Tuning a nanobody against a tRNA-binding domain-containing protein

The target is a tRNA-binding domain-containing protein from Umezawaea.

Target sequence: MSTDVVVGLVVEVHIHPGGDFIRLAMVDIGSSMVQIVFGGPDLVCAGDFVPVAPPGTRLPGRKKMRRAKFRGQISHGMLGSAAEFGWQPDGPDEVALLNPSGLHPGSRLDGARWPDLQAEMRPGHLELRERWAARLRTPNKVRG

Starting nanobody, numbered sequentially along the chain: EVQLVESGGGLVQAGGSLRLSCVASGITISDKLLAWYRQPPGNERDWVATIFKSKLIYADSVKGRFTVSRDNAKNTLYLQMNSLEPEDTATYYCWDRPSNIWGQGTLVTVSS

In silico complex, binder last:
Amino acid sequence: MSTDVVVGLVVEVHIHPGGDFIRLAMVDIGSSMVQIVFGGPDLVCAGDFVPVAPPGTRLPGRKKMRRAKFRGQISHGMLGSAAEFGWQPDGPDEVALLNPSGLHPGSRLDGARWPDLQAEMRPGHLELRERWAARLRTPNKVRG
Amino acid sequence: EVQLVESGGGLVQAGGSLRLSCVASGITISDKLLAWYRQPPGNERDWVATIFKSKLIYADSVKGRFTVSRDNAKNTLYLQMNSLEPEDTATYYCWDRPSNIWGQGTLVTVSS
Repeated sequence: MSTDVVVGLVVEVHIHPGGDFIRLAMVDIGSSMVQIVFGGPDLVCAGDFVPVAPPGTRLPGRKKMRRAKFRGQISHGMLGSAAEFGWQPDGPDEVALLNPSGLHPGSRLDGARWPDLQAEMRPGHLELRERWAARLRTPNKVRG
Repeated sequence: EVQLVESGGGLVQAGGSLRLSCVASGITISDKLLAWYRQPPGNERDWVATIFKSKLIYADSVKGRFTVSRDNAKNTLYLQMNSLEPEDTATYYCWDRPSNIWGQGTLVTVSS
């Protein structure tokens, strides 16, 4: 019996203390709050609903998900794209955003519903995209 | 036995205010992961707000108008609703996320 991909509600997002392009999310997955490490360019904000692959979830073409440590921070699962979950194999490689209507944290997600579950971007996502676009044009800080 | 009982709903005109209460029994709500949801007539339940410890997050449609608070001494979660709009018409539920327990709901009707 494998753990299914579930709905998560992002409560906080923080910059990873050990890296410039890594972020930490505190994500409500229903029965618990978990920390998940994810890539900085992904457009994830507090208040977002996201698919979460907790430890024990088997993804297409991958081993079972495990807790992992990224530069000193524990990740208790994964935020993933519709492509990574096999819901839209040709889809973009960005963390999927869920329309919150009718969803609650901890619900199992069925990929057959994916196109109808996809959220539109909010102003906060557009601001974040611009910030990351500017940062990628100037990829390194001066060492001090 | 765990129970959540919502109250404070009613009929209010647009622009008005209401304060909903959710009284818990059988659990202690302090530091719990709690939420308000609402179900408009003929629609699914939609997330309104979540409280976890000192963190409060709100759906975009209610930000700036609604405020969640809790009174640990009364074991009660509150939803203060200001600047109400007809689109806020719904049955409002509180939810204890770890136990997956819902209240029975309280109806709010906002007339134009």

Every structure and every verdict on binding here comes from computation rather than measurement.

What happens with T50Y, which puts a large aromatic ring in the binder's CDR2 where threonine only grazes the target's L9?

Prediction: The calculation disfavors this mutant, so the starting design remains the current lead. No reliable bound arrangement emerges, which may mean there is too little room for tyrosine.

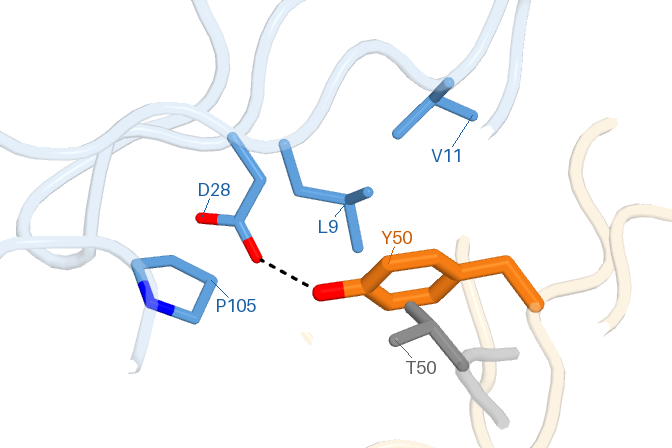
The binder's T50Y change, with the old side chain in gray, the new one in orange, and target residues L9, V11, D28 and P105 in blue. These views use one predicted model apiece and draw its polar contacts as dashes; only those that persist from model to model count as bonds in the text.

The binder's W95, in CDR3, rests against the target's H104. How does the smaller ring of W95F fare?

Prediction: It is rated about the same and is not kept. Phenylalanine makes no lasting contact with the target, suggesting that this particular contact with H104 contributes little.

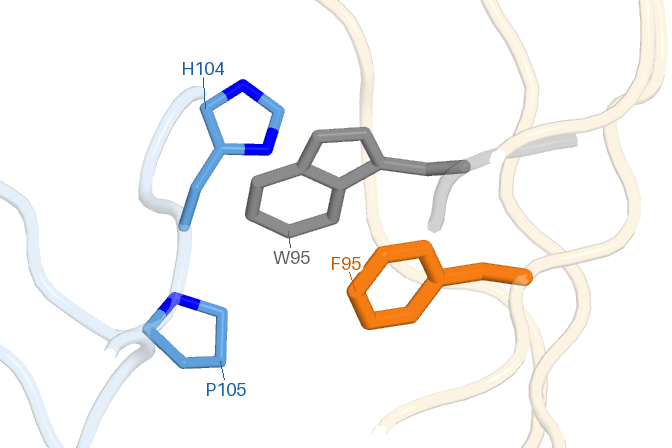
W95F with target residues H104 and P105.

In CDR2, the binder's F52 lies against the target's M33. What does enlarging the ring with F52W do?

Prediction: This mutant is favored by the calculation and becomes the current lead. Tryptophan keeps the M33 contact and also reaches the target's V11 and M26. Its broader face probably covers more of this hydrophobic patch.

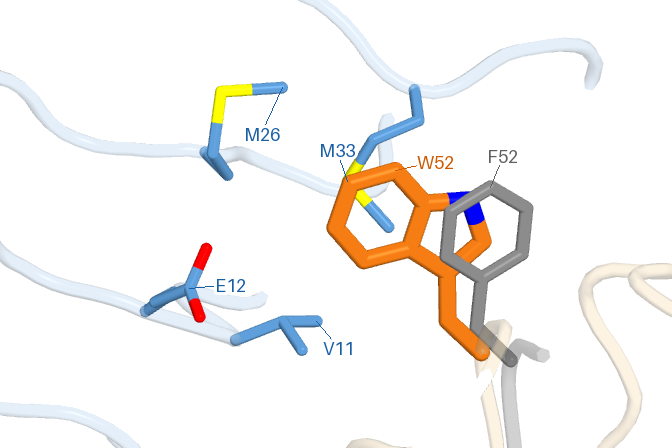
F52W with target residues V11, E12, M26 and M33.

The binder's W52 now spans the target's V11, M26 and M33. What if W52I replaces the ring with a branched aliphatic side chain?

Prediction: Isoleucine is disfavored, and W52 stays. The mutant cannot be placed on the target with confidence. Hydrophobic character alone seems insufficient without the reach of the ring.

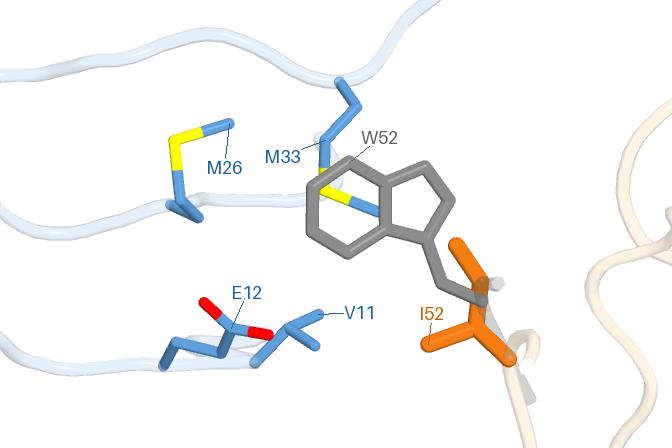
W52I with target residues V11, E12, M26 and M33.

Also in CDR2, the binder's I57 touches the target's L9 and V11. What comes of trimming it by one carbon with I57V?

Prediction: The calculation favors valine, which joins W52 in the current lead. V57 keeps V11 and trades L9 for the target's A46 and G47, while the binder's W102 loses contact with the target's H104. The shorter side chain may let this region settle more comfortably, though the contacts alone do not establish why.

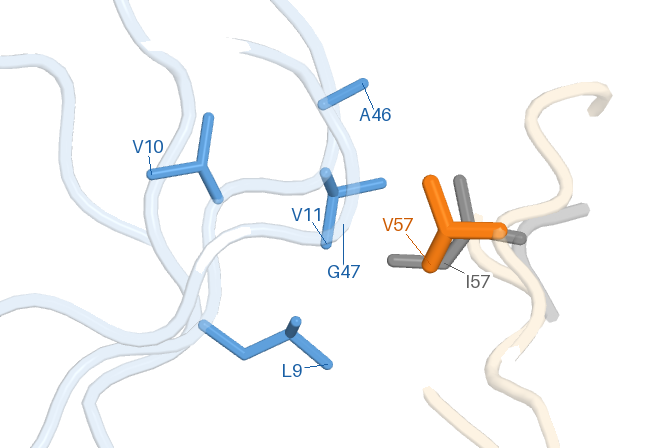
I57V with target residues L9, V10, V11, A46 and G47.

The binder's R97, in CDR3, forms a salt bridge with the target's D28, leans on G30 and P105, and hydrogen bonds to the P105 backbone. How does R97Y compare?

Prediction: It is strongly disfavored, leaving the current lead unchanged. No convincing complex is modelled. A rigid, bulky ring may fit poorly where flexible arginine can bend along the surface.

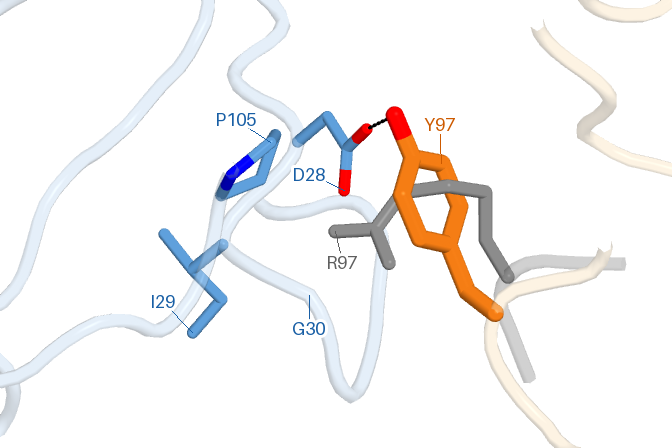
R97Y with target residues D28, I29, G30 and P105.

S54, in the binder's CDR2, has no consistent contact with the target. Does adding a negative charge through S54D matter?

Prediction: The calculation is essentially indifferent, and serine stays. Aspartate also finds no steady partner, which probably explains the tolerance. Elsewhere, the binder's Y37 gains a hydrogen bond to the backbone of the target's L103, without evident benefit.

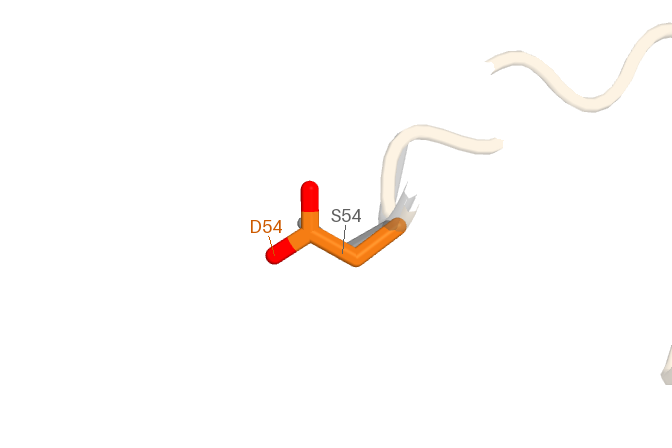
S54D, with no target residue near enough to be drawn.

What if W52V puts a small, branched side chain where the binder's tryptophan covers the target's V11, M26 and M33?

Prediction: The calculation disfavors this by a wide margin, so W52 is retained. Valine reaches only M33. The binder's V57 also loses the target's V11 and G47, and the binder's L33 loses M33, while new framework contacts fail to compensate. Together with the phenylalanine and isoleucine results, this suggests that the patch calls for a broad aromatic surface.

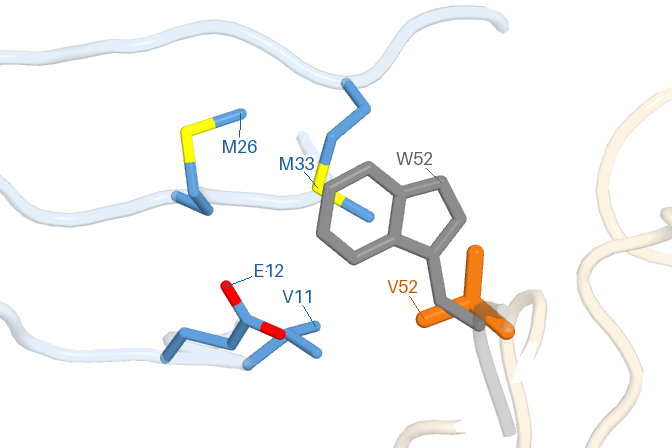
W52V with target residues V11, E12, M26 and M33.

P98, in the binder's CDR3, just brushes the target's G30. What is the effect of an aromatic side chain here, P98F?

Prediction: Phenylalanine is disfavored and set aside. It finds no stable contact, and although some packing is gained elsewhere, the binder's L33 parts from the target's M33. The added bulk may disturb the loop without gaining a partner.

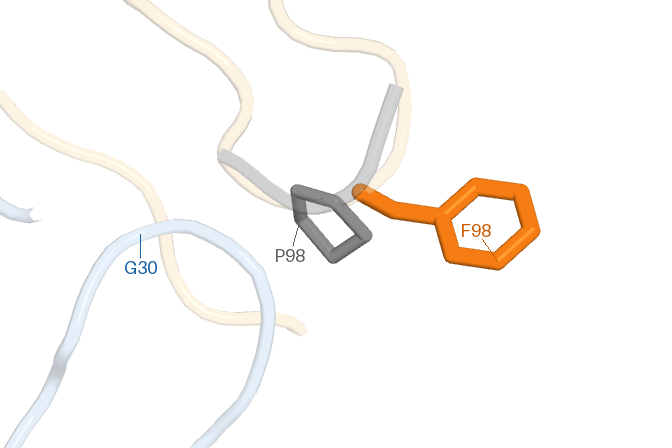
P98F with target residue G30.

In CDR1, the binder's L33 sits against the target's D28 and M33. How does the small, polar serine of L33S fare?

Prediction: This change is heavily disfavored, and leucine stays. Serine scarcely reaches either residue. The binder's V57 and W95 also lose the target's G47 and H104, respectively, though its R97 gains some packing. Leucine probably fills a space that helps seat the neighboring loops.

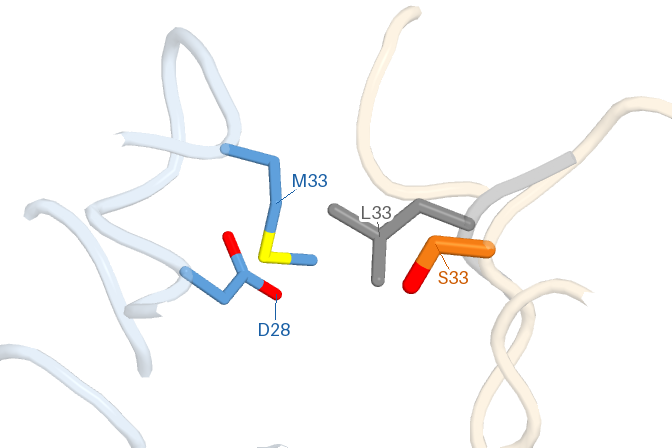
L33S with target residues D28 and M33.

Back at the binder's P98, with its faint touch on the target's G30, what does the flexible, polar side chain of P98Q do?

Prediction: The calculation disfavors glutamine, so proline remains. Q98 only skims the target's S31, and new framework hydrogen bonds to the target's S101, G102 and L103 do not rescue the mutant. The contacts offer no clear explanation, though size may again matter.

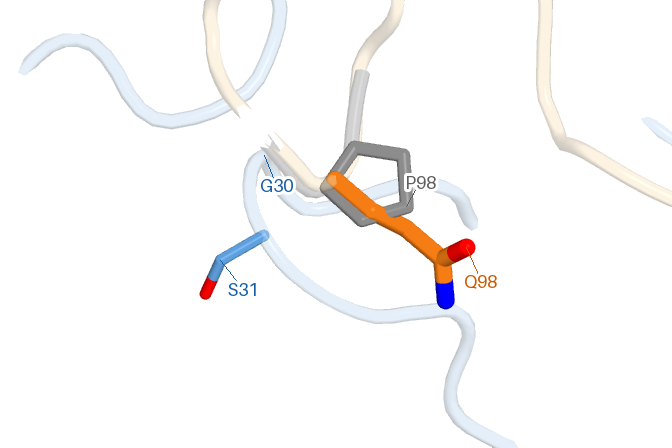
P98Q with target residues G30 and S31.

R97G removes the binder side chain that pairs with the target's D28 and contacts G30 and P105. What follows?

Prediction: Glycine is favored by the calculation, and the current lead now carries W52, V57 and G97. The salt bridge is gone, and G97 only lightly meets the target's G30 and S31. In the binder's framework, R45 gains a backbone hydrogen bond with the target's G102, and D46 gains a hydrogen bond and packing with S101. Some packing on the target's V11, G47 and R122 is lost. Given the tyrosine result, one plausible reading is that removing bulk relieves crowding and lets the binder reseat.

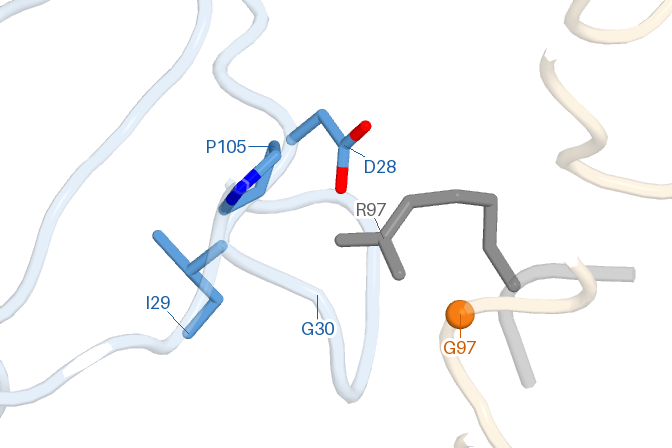
R97G with target residues D28, I29, G30 and P105.

With glycine beside it, the binder's P98 now rests on the target's S31. How does a long, positively charged replacement, P98K, perform?

Prediction: Lysine is strongly disfavored and is not carried forward. Its backbone hydrogen bonds to that of the target's G30, in place of the S31 packing. That exchange alone does not explain the drop, and lysine's length or charge may be the burden.

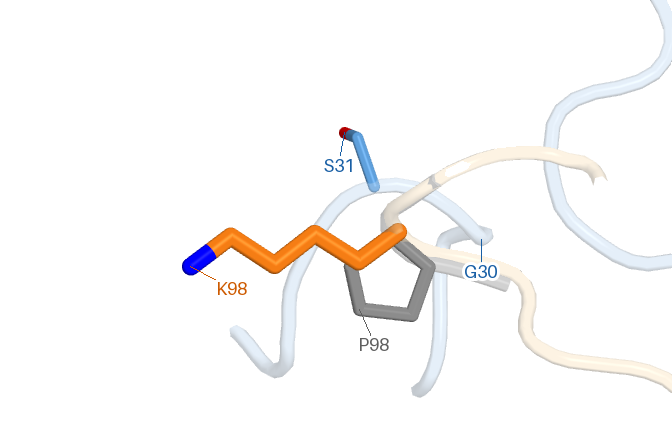
P98K with target residues G30 and S31.

What if the same proline, lying against the target's S31, becomes alanine through P98A?

Prediction: The mutant is neither favored nor disfavored, and the current lead keeps proline. Alanine makes the same backbone hydrogen bond with the target's G30 as lysine does, which points to lysine's side chain as its problem. Across all the variants here, compact residues appear to fit best.

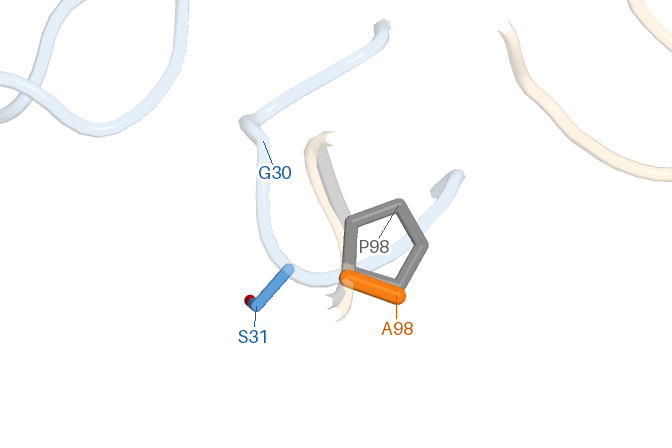
P98A with target residues G30 and S31.

K55, in the binder's CDR2, lies alongside the target's E12 and forms a salt bridge with it. What does reversing the charge with K55E do?

Prediction: The calculation sharply disfavors glutamate, and lysine stays. E55 still lies against E12, now bringing negative charges together. Repulsion in place of attraction is the likely cause, even though the binder's W52 regains the target's V11.

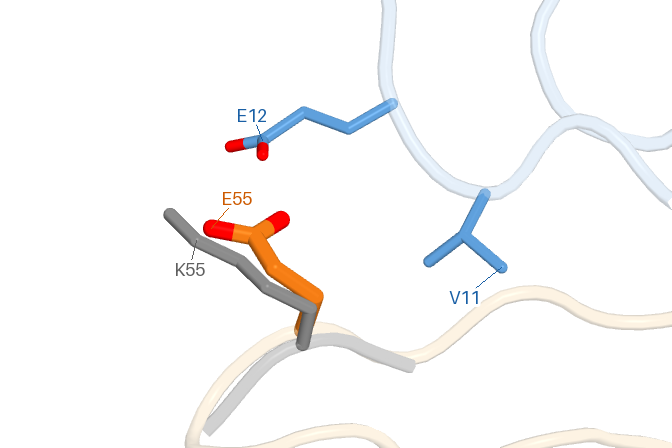
K55E with target residues V11 and E12.

The best design overall carries F52W, I57V and R97G. It is strongly favored over the start, and its interface is predicted with confidence.

Final sequence: EVQLVESGGGLVQAGGSLRLSCVASGITISDKLLAWYRQPPGNERDWVATIWKSKLVYADSVKGRFTVSRDNAKNTLYLQMNSLEPEDTATYYCWDGPSNIWGQGTLVTVSS

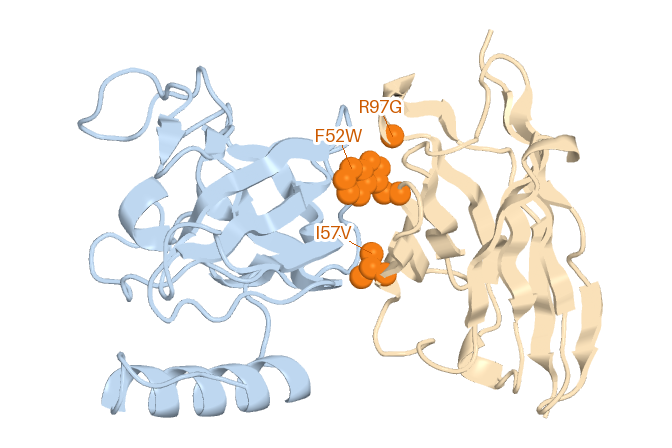
The whole final complex, with the target in pale blue, the binder in pale orange, and side chains that differ from the start as orange spheres.

What does this target want from a binder? The predictions favor a broad aromatic side chain at binder position 52, over the target's M26 and M33, with leucine at 33 against D28 and M33. They also favor a compact valine at 57 beside the target's V11 and a positive charge at 55 facing its E12. In CDR3, glycine does best of the residues tried at 97, and proline or alanine suits 98.

The binder's framework supplies much of the remaining modelled interface, though no mutant tests it: W47 covers the target's L9, G47 and F49, R45 and D46 hydrogen bond to the target's loop at S101 and G102, and D60 pairs with the target's R122. Binder positions 54 and 95 tolerate the changes tried. The predictions argue against tyrosine at 50 or 97, smaller side chains at 52, serine at 33, long or bulky residues at 98, and a negative charge at 55.